# Fitting an antibody to a helical face of a STAS domain

This site on a STAS domain-containing protein from Nonomuraea poses a mixed chemical problem. Its helices and loops display hydrophobic side chains beside amides and positive charges, so a binder must cover greasy surface without burying polar groups unpartnered.

Target sequence: MLPFTLSCQHLPGGAVISVVGDVDATTSAHLDAYIAQLRRAPGDHLVFNLQKMPFLDSSGLNVLLNARKLAHQHGGEIHLANIQPAPARMLQITGVGQFLPLYDTLGHAITAMLAFARPRPPAAPETRGDVSV

Starting antibody Fv: VH: QVQLQQSGPELVKPGVSVKISCKASGYTSPFDNMYWVKQRPGQGLEWIGWILPGYGLTKYNEKFKGKATLTADTSSSTASMQLSSLTSEDSAVYFCARRDIDGMDYWGQGTSVTVSS VL: DIVLTQSPASLAVSLGQRATISCRASESLDNYLLADLNWYQQKPGQPPKLLIYRASNLASGIPARFSGSGSRTDFTLTINPVEADDVATYYCQQNTQGTSTFGSGTKLEIK

Structure prediction before any mutation:
Amino acid sequence: MLPFTLSCQHLPGGAVISVVGDVDATTSAHLDAYIAQLRRAPGDHLVFNLQKMPFLDSSGLNVLLNARKLAHQHGGEIHLANIQPAPARMLQITGVGQFLPLYDTLGHAITAMLAFARPRPPAAPETRGDVSV
Amino acid sequence: QVQLQQSGPELVKPGVSVKISCKASGYTSPFDNMYWVKQRPGQGLEWIGWILPGYGLTKYNEKFKGKATLTADTSSSTASMQLSSLTSEDSAVYFCARRDIDGMDYWGQGTSVTVSS
Amino acid sequence: DIVLTQSPASLAVSLGQRATISCRASESLDNYLLADLNWYQQKPGQPPKLLIYRASNLASGIPARFSGSGSRTDFTLTINPVEADDVATYYCQQNTQGTSTFGSGTKLEIK
């Protein structure tokens, strides 16, 4: 079991958040508070590097979905990179993964964040959120 | 045990809109997504879109953008689909379905929509 | 969108024999982190019923005479032995990150 550790790196238009350890009922409030503290604007893009997150439960999923909801309401997005097999299977089985942009590498996620952060046409393709233009 | 109860059959004129409801009974979770499927008579299944009611997130099949609008009211455990500007091509049975956190599908009984000219 | 091509469109099988239904994806599902391939049964006047999820896993309450196999682009549903209750239309379905499609369906009849 890995100790729970969070770190971030700010980039133009958002931040990369590295998550080490389990995201569950005992750690999800810490992740939620960390996101709130590092976010400079509600429309910031957030890239989560999940390479070292071996477990995700419903409390952690709630944090990620609320972070996406807030970002989308203000024209941003979240990006999940390097998800491990067990968290990925949870998202696949429940069907919730289609609401969380997933990338096979951190580089692909950062590239996507930088492309979104440029001025764009009003509609983001994957949401109902008209307010996220 | 979750059950999905859909609203009754609709017979409507071309050019109007219709709203189909899907009420879940039993325990539901904000992580349970709902999806909608169209089936024309004697035809196969077409996915319309998904909604994640607890978070207000939707995704549409491109073919149905502008035709279908998905909404949900978590306080009444009801998902709805509005179909606009109806034509004969919209005559079909429409199913709602729910995927629970354990990955099992639950399907409503279907709602028949008939658009008569 | 990923197109799923089912074959045959219909088949007639004797009771007690094996039925084999094919589903081919227009691109490999291994190209996607969260892709799955599912099989549904539908009888007239009823909603679809999940038989197989993620290519090869038997859904709860489904008899073991149903099985799924395959990967990448080529997937197979096998019913062995076929029973009278199996008269239905069968659909494959794929999910990828935010897109879902169904195969065109295969009608199974008893001959």

All structures and binding outcomes here are computed, not measured. Numbering runs sequentially along each chain. Antibody residues are labelled heavy or light, and the parent sequence is the best design so far.

## The heavy loops around target Thr94 and Phe99

The first candidate swaps heavy asparagine 33 to aspartate, lysine 59 to arginine, arginine 99 to serine and aspartate 102 to glutamate. In silico, this should lower affinity sharply. In the parent, heavy Asn33 hydrogen-bonds to the backbone of target Gly95, heavy Arg99 rests against target Thr94, and the other two residues only graze the surface. The candidate has no reliable binding position, so contacts cannot identify a culprit.

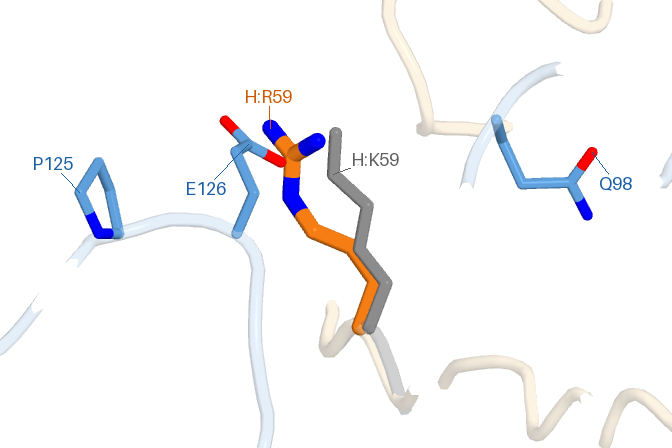
Heavy lysine 59 to arginine on the parent's pose near target Gln98, with the old side chain gray, the new orange and target residues blue. The close-ups each come from a single predicted structure, whose polar contacts are dashed; only those that persist from model to model count as bonds in the text.

The next candidate combines heavy asparagine 33 to aspartate, heavy arginine 99 to methionine and light leucine 34 to tyrosine. In predicted binding, the parent sequence has a large advantage. Light Leu34 nestles among target Ala88, Leu91, Gln92, Gly97 and Leu102, where tyrosine may be too bulky. With no dependable pose, however, the heavy swaps are equally suspect.

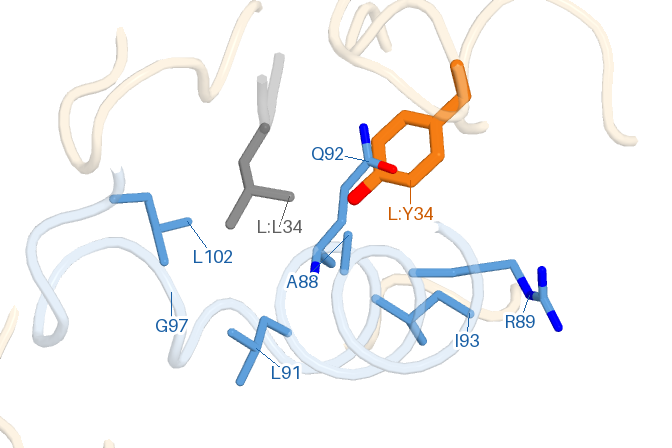
Light leucine 34 to tyrosine, overlaid on the parent's pose beside target Ala88, Leu91 and Gln92.

With heavy threonine 58 to tryptophan, isoleucine 101 to tyrosine and glycine 103 to isoleucine, the modelled candidate performs far worse than the parent. Heavy Ile101 originally touches target Thr94, while the other two make marginal contact. All three swaps add bulk, so crowding is plausible, although the new complex is too uncertain to show it.

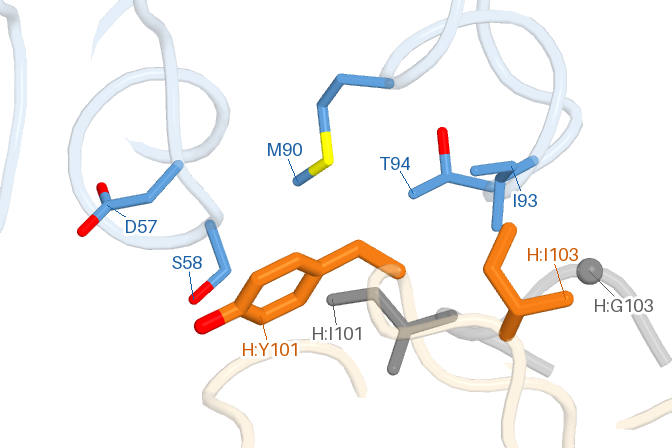
Heavy isoleucine 101 to tyrosine and glycine 103 to isoleucine near target Ile93 and Thr94.

Under heavy arginine 99 to tryptophan alone, the interface is predicted to become much weaker. A flexible, charged CDR-H3 side chain lying against target Thr94 gives way to a rigid double ring, and no trustworthy pose emerges. Either the lost charge or the added width could be responsible.

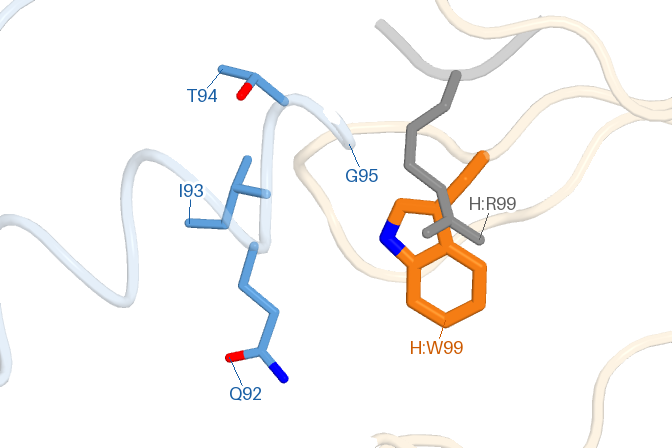
Heavy arginine 99 to tryptophan beside target Gln92 through Gly95.

Swapping heavy asparagine 33 to glutamine moves predicted affinity up. In CDR-H1, asparagine bonds to the backbone of target Gly95 and touches Phe99. Glutamine, one methylene longer, hydrogen-bonds to target Gln98 and the Thr94 backbone while lying against Gly95 and Phe99. The larger neutral side chain probably fits this space better, even though heavy Arg99 loses its contact with target Thr94. This candidate becomes the parent sequence.

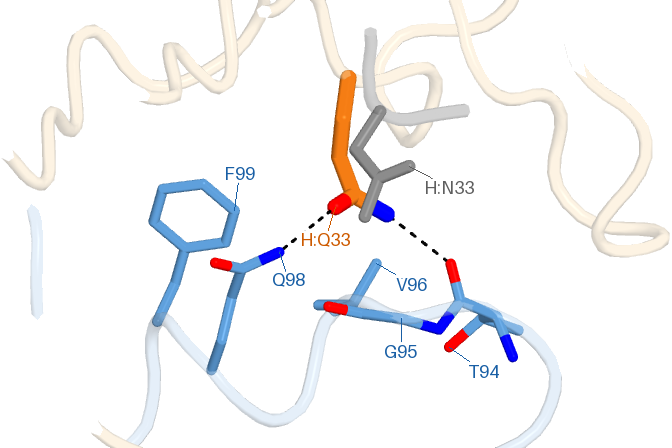
Heavy asparagine 33 to glutamine among target Thr94, Gly95, Gln98 and Phe99.

## CDR-H2 and the light-chain rim

With heavy leucine 57 to phenylalanine, the modelled interaction gains strength over the parent. Leucine touches target Arg68, His72 and Phe99; phenylalanine gives up His72 and adds Leu65 and Lys69. The ring plausibly suits this patch because arginine and lysine offer hydrocarbon stems beside the hydrophobic residues. Heavy Arg99 also gains a hydrogen bond to the backbone of target Gln92. The swap is kept.

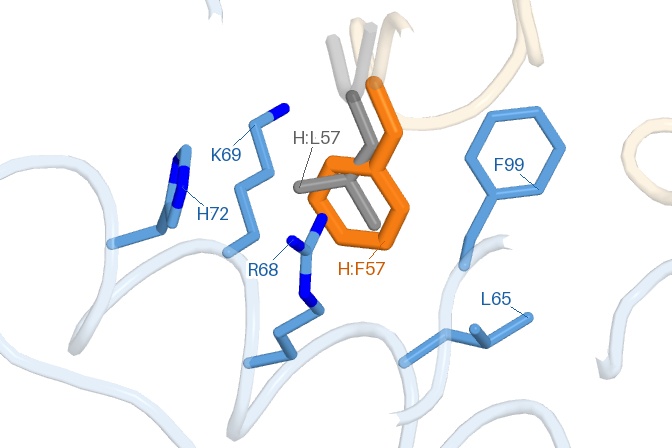
Heavy leucine 57 to phenylalanine near target Leu65, Arg68, Lys69 and Phe99.

By computation, heavy tyrosine 55 to arginine should greatly lower affinity. Tyrosine does two jobs, hydrogen-bonding to target Asn62 and covering Leu65. The arginine candidate cannot be placed reliably, but it removes that ring and may bring unwelcome positive charge near target Arg68 and Lys69.

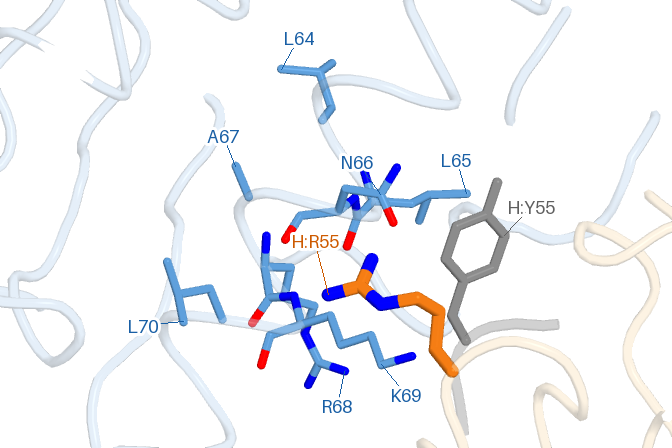
Heavy tyrosine 55 to arginine on the parent's pose, near target Leu65, Asn66 and Lys69.

Another candidate carries heavy isoleucine 51 to methionine and arginine 99 to phenylalanine, plus light arginine 54 to isoleucine and glutamine 97 to asparagine. The computed binding comparison strongly favors the parent. There, heavy Arg99 bonds to the backbone of target Gln92 and Ile93, and light Arg54 leans on the same pair; the other two positions scarcely engage. Phenylalanine's ring cannot supply those bonds, a possible cause that the unsettled pose cannot confirm.

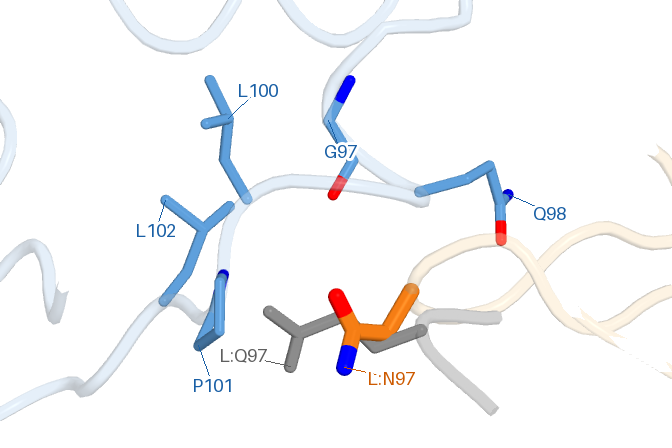
Light glutamine 97 to asparagine on the parent's pose, near target Gln98 and Leu102.

The candidate with light glutamine 97 to serine performs about on par with the parent in the model. In this parent, the CDR-L3 glutamine only brushes target Gln98 and Leu100 through Leu102, and serine just skims Leu102. Apparently there is little to lose here. Glutamine stays.

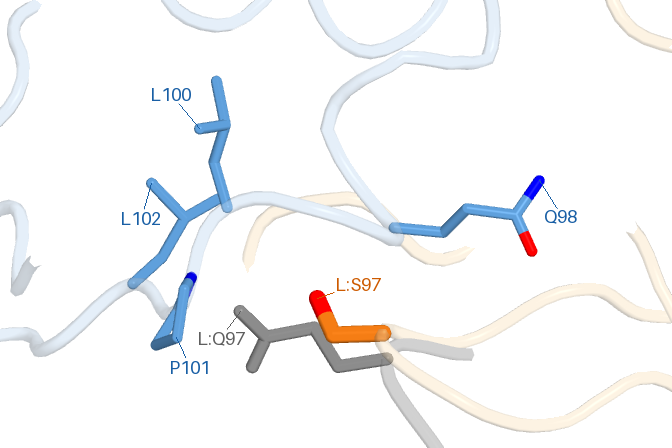
Light glutamine 97 to serine beside target Gln98, Pro101 and Leu102.

Under heavy phenylalanine 57 to asparagine, light leucine 33 to phenylalanine and light arginine 54 to lysine, the interface is expected to weaken greatly. The heavy swap removes the ring covering target Leu65 and Phe99. The light swaps alter residues touching target Leu102 and Tyr103, and Gln92 and Ile93, respectively. No credible pose remains to separate these effects.

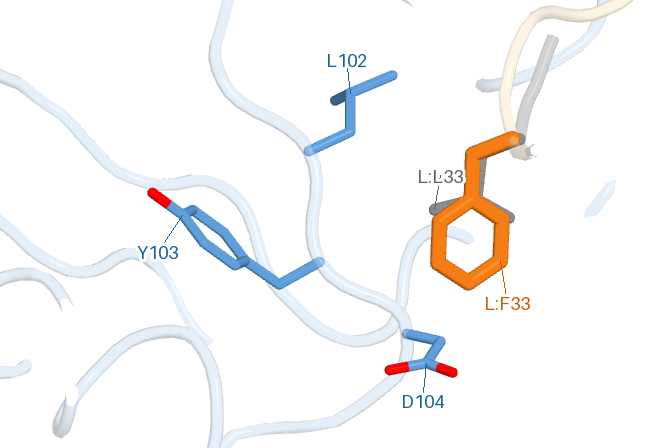
Light leucine 33 to phenylalanine on the parent's pose, beside target Leu102, Tyr103 and Asp104.

## CDR-L1 and the helix bearing target Gln92

Together, heavy isoleucine 101 to threonine, light leucine 33 to glycine and light leucine 34 to isoleucine send predicted affinity up. The antibody shifts, and heavy Thr101 settles against target Thr94, which isoleucine only grazes in the parent. Light Gly33 gives up target Leu102 and Tyr103, while light residue 34 moves from its niche around target Leu91 to Arg89, Gln92 and Ile93.

Light Asn31 now hydrogen-bonds to target Gln92 and light Tyr32 meets target Ala88, while heavy Arg99 and light Ala35 lose their hydrogen bonds to this helix. The gain may come from the rearrangement as a whole. All three swaps carry forward.

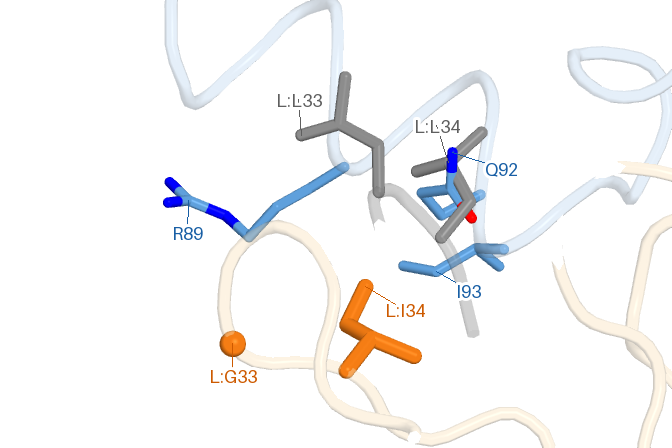
Light leucine 34 to isoleucine and leucine 33 to glycine near target Arg89, Gln92 and Ile93, with the old binder on the new pose.

With heavy lysine 59 to arginine and threonine 101 to aspartate, plus light tyrosine 32 to isoleucine and glycine 98 to arginine, the predicted interaction loses much of its strength. The pose shifts. Heavy Arg59 keeps lysine's bond to the target Gln98 backbone but loses its packing, heavy Asp101 loosens from target Thr94, and light Ile32 hardly reaches target Ala88. Light Arg98 finds no steady partner, and light Asn31 releases target Gln92. The damage appears widely distributed.

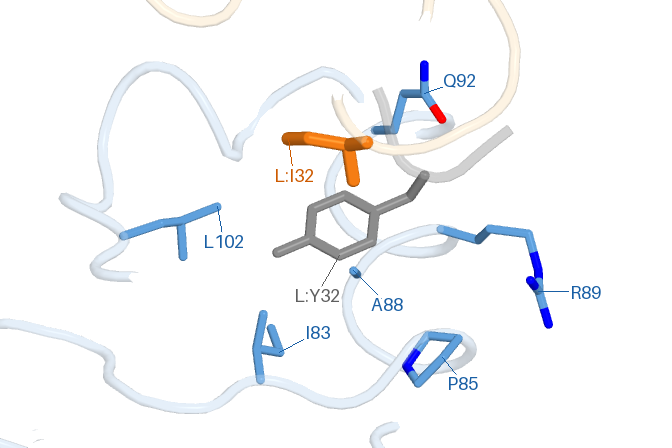
Light tyrosine 32 to isoleucine near target Ile83, Pro85 and Ala88.

In silico, heavy threonine 101 to arginine with light asparagine 31 to histidine and tyrosine 32 to aspartate should lower affinity steeply. These positions contact target Thr94, Gln92 and Ala88, respectively, in the parent. The new pose is unresolved, but placing charges against uncharged surface may cost hydration without offering compensation.

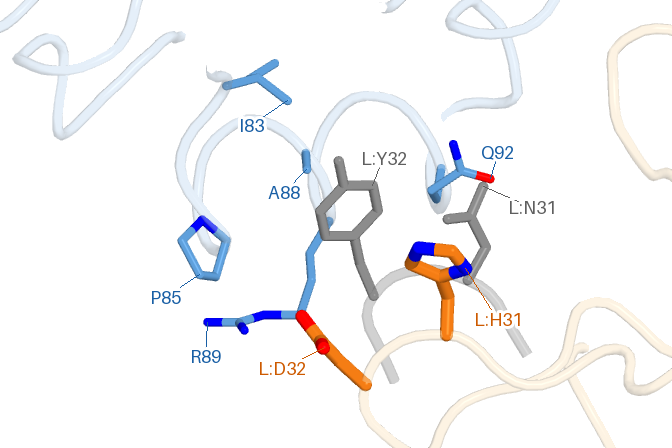
Light tyrosine 32 to aspartate and asparagine 31 to histidine on the parent's pose, near target Ala88 and Gln92.

The next candidate swaps heavy proline 30 to isoleucine and glycine 54 to serine, plus light aspartate 30 to leucine and tyrosine 32 to tryptophan. The predicted binding advantage goes to the candidate. Light Trp32 extends tyrosine's contact with target Ala88 across Ile83 and Pro85, a nonpolar patch suited to a broad ring. Heavy Ile30 newly reaches target Asn62, and heavy Tyr55 gains target Asn66. Heavy Ser54 remains marginal and light Leu30 has no steady contact. Added packing probably helps, although no swap is isolated. All four enter the parent sequence.

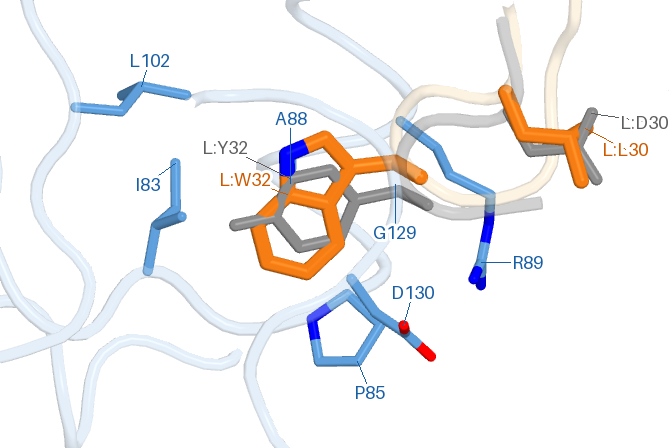
Light tyrosine 32 to tryptophan and aspartate 30 to leucine near target Ile83, Pro85 and Ala88.

## The surface around target Val96 and Phe99

The candidate with heavy glutamine 33 to isoleucine is predicted to bind about as well as the parent. Glutamine's hydrogen bonds to target Thr94, Gly95 and Gln98 disappear, as does heavy Tyr55's contact with target Asn66. Isoleucine lies against target Gly95, Val96 and Phe99, suggesting that hydrophobic packing can substitute for polar bonds here. Glutamine is retained.

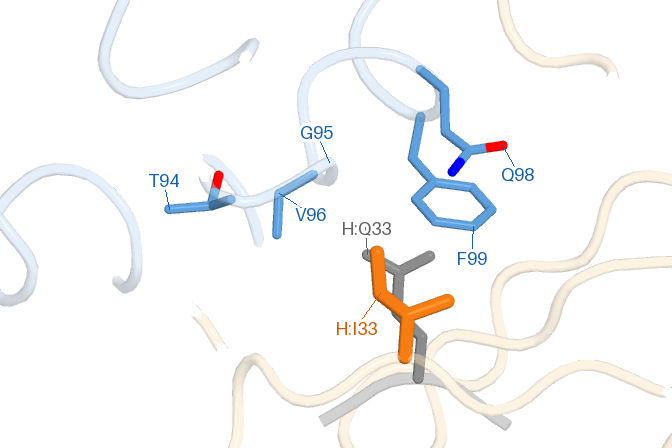
Heavy glutamine 33 to isoleucine among target Gly95, Val96 and Phe99.

Under heavy phenylalanine 57 to tryptophan, light arginine 54 to glutamate and light glycine 98 to serine, the computed interface becomes far weaker. Heavy Trp57 trades target Lys69 for Val96, light Glu54 leaves target Ile93 for a salt bridge with Arg89, and light Ser98 meets target Gln98. Meanwhile the pose shifts: heavy Gln33 exchanges its bonds to target Thr94 and Gln98 for the Ile93 backbone, and heavy Leu52 loses target Phe99. Attractive new contacts apparently fail to repay that disturbance, and the parent stands.

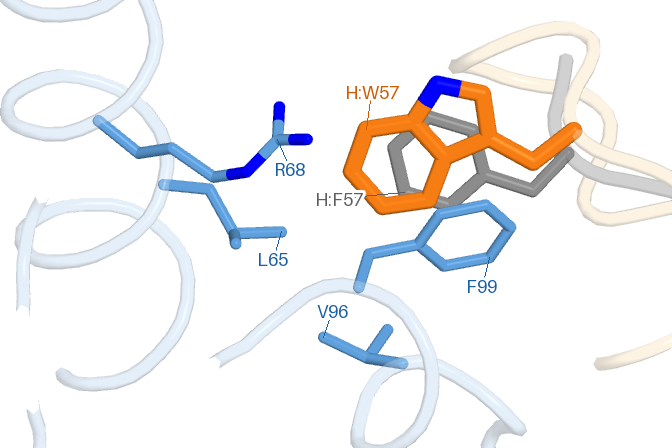
Heavy phenylalanine 57 to tryptophan near target Leu65, Val96 and Phe99, with the old binder on the new pose.

## What this surface wants

The best design carries heavy Ile30, Gln33, Ser54, Phe57 and Thr101 with light Leu30, Trp32, Gly33 and Ile34. It is predicted to bind far better than the start.

Final sequence: VH: QVQLQQSGPELVKPGVSVKISCKASGYTSIFDQMYWVKQRPGQGLEWIGWILPSYGFTKYNEKFKGKATLTADTSSSTASMQLSSLTSEDSAVYFCARRDTDGMDYWGQGTSVTVSS VL: DIVLTQSPASLAVSLGQRATISCRASESLLNWGIADLNWYQQKPGQPPKLLIYRASNLASGIPARFSGSGSRTDFTLTINPVEADDVATYYCQQNTQGTSTFGSGTKLEIK

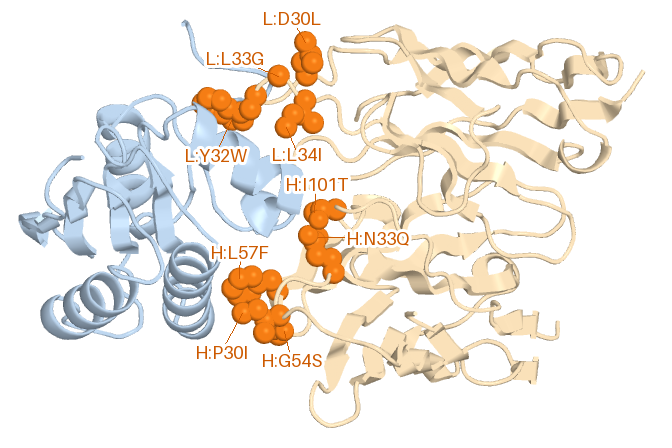
The whole final complex, with the target pale blue, the binder pale orange and changed side chains as orange spheres.

The predictions favor aromatic coverage of the target's Leu65 helix by heavy Phe31, Tyr55 and Phe57, with tyrosine also bonding to target Asn62. Heavy position 33 suits a neutral side chain that fits against target Gly95 and Phe99, whether glutamine or isoleucine, while heavy Trp50, Leu52 and Lys59 surround target Gln98 and Phe99. The favored light chain sets a broad ring at 32 against target Ile83, Pro85 and Ala88, with an amide at light 31 and a branched hydrophobe at light 34 meeting target Gln92. That arrangement is supported only by grouped swaps.

The predictions most directly disfavor arginine at heavy 55 and tryptophan at heavy 99. Every candidate replacing heavy Arg99 fares far worse, so keeping it is prudent, although the final contacts do not explain its value. Grouped swaps also suggest caution with charge at heavy 101 and with removing the rings at heavy 57 or light 32.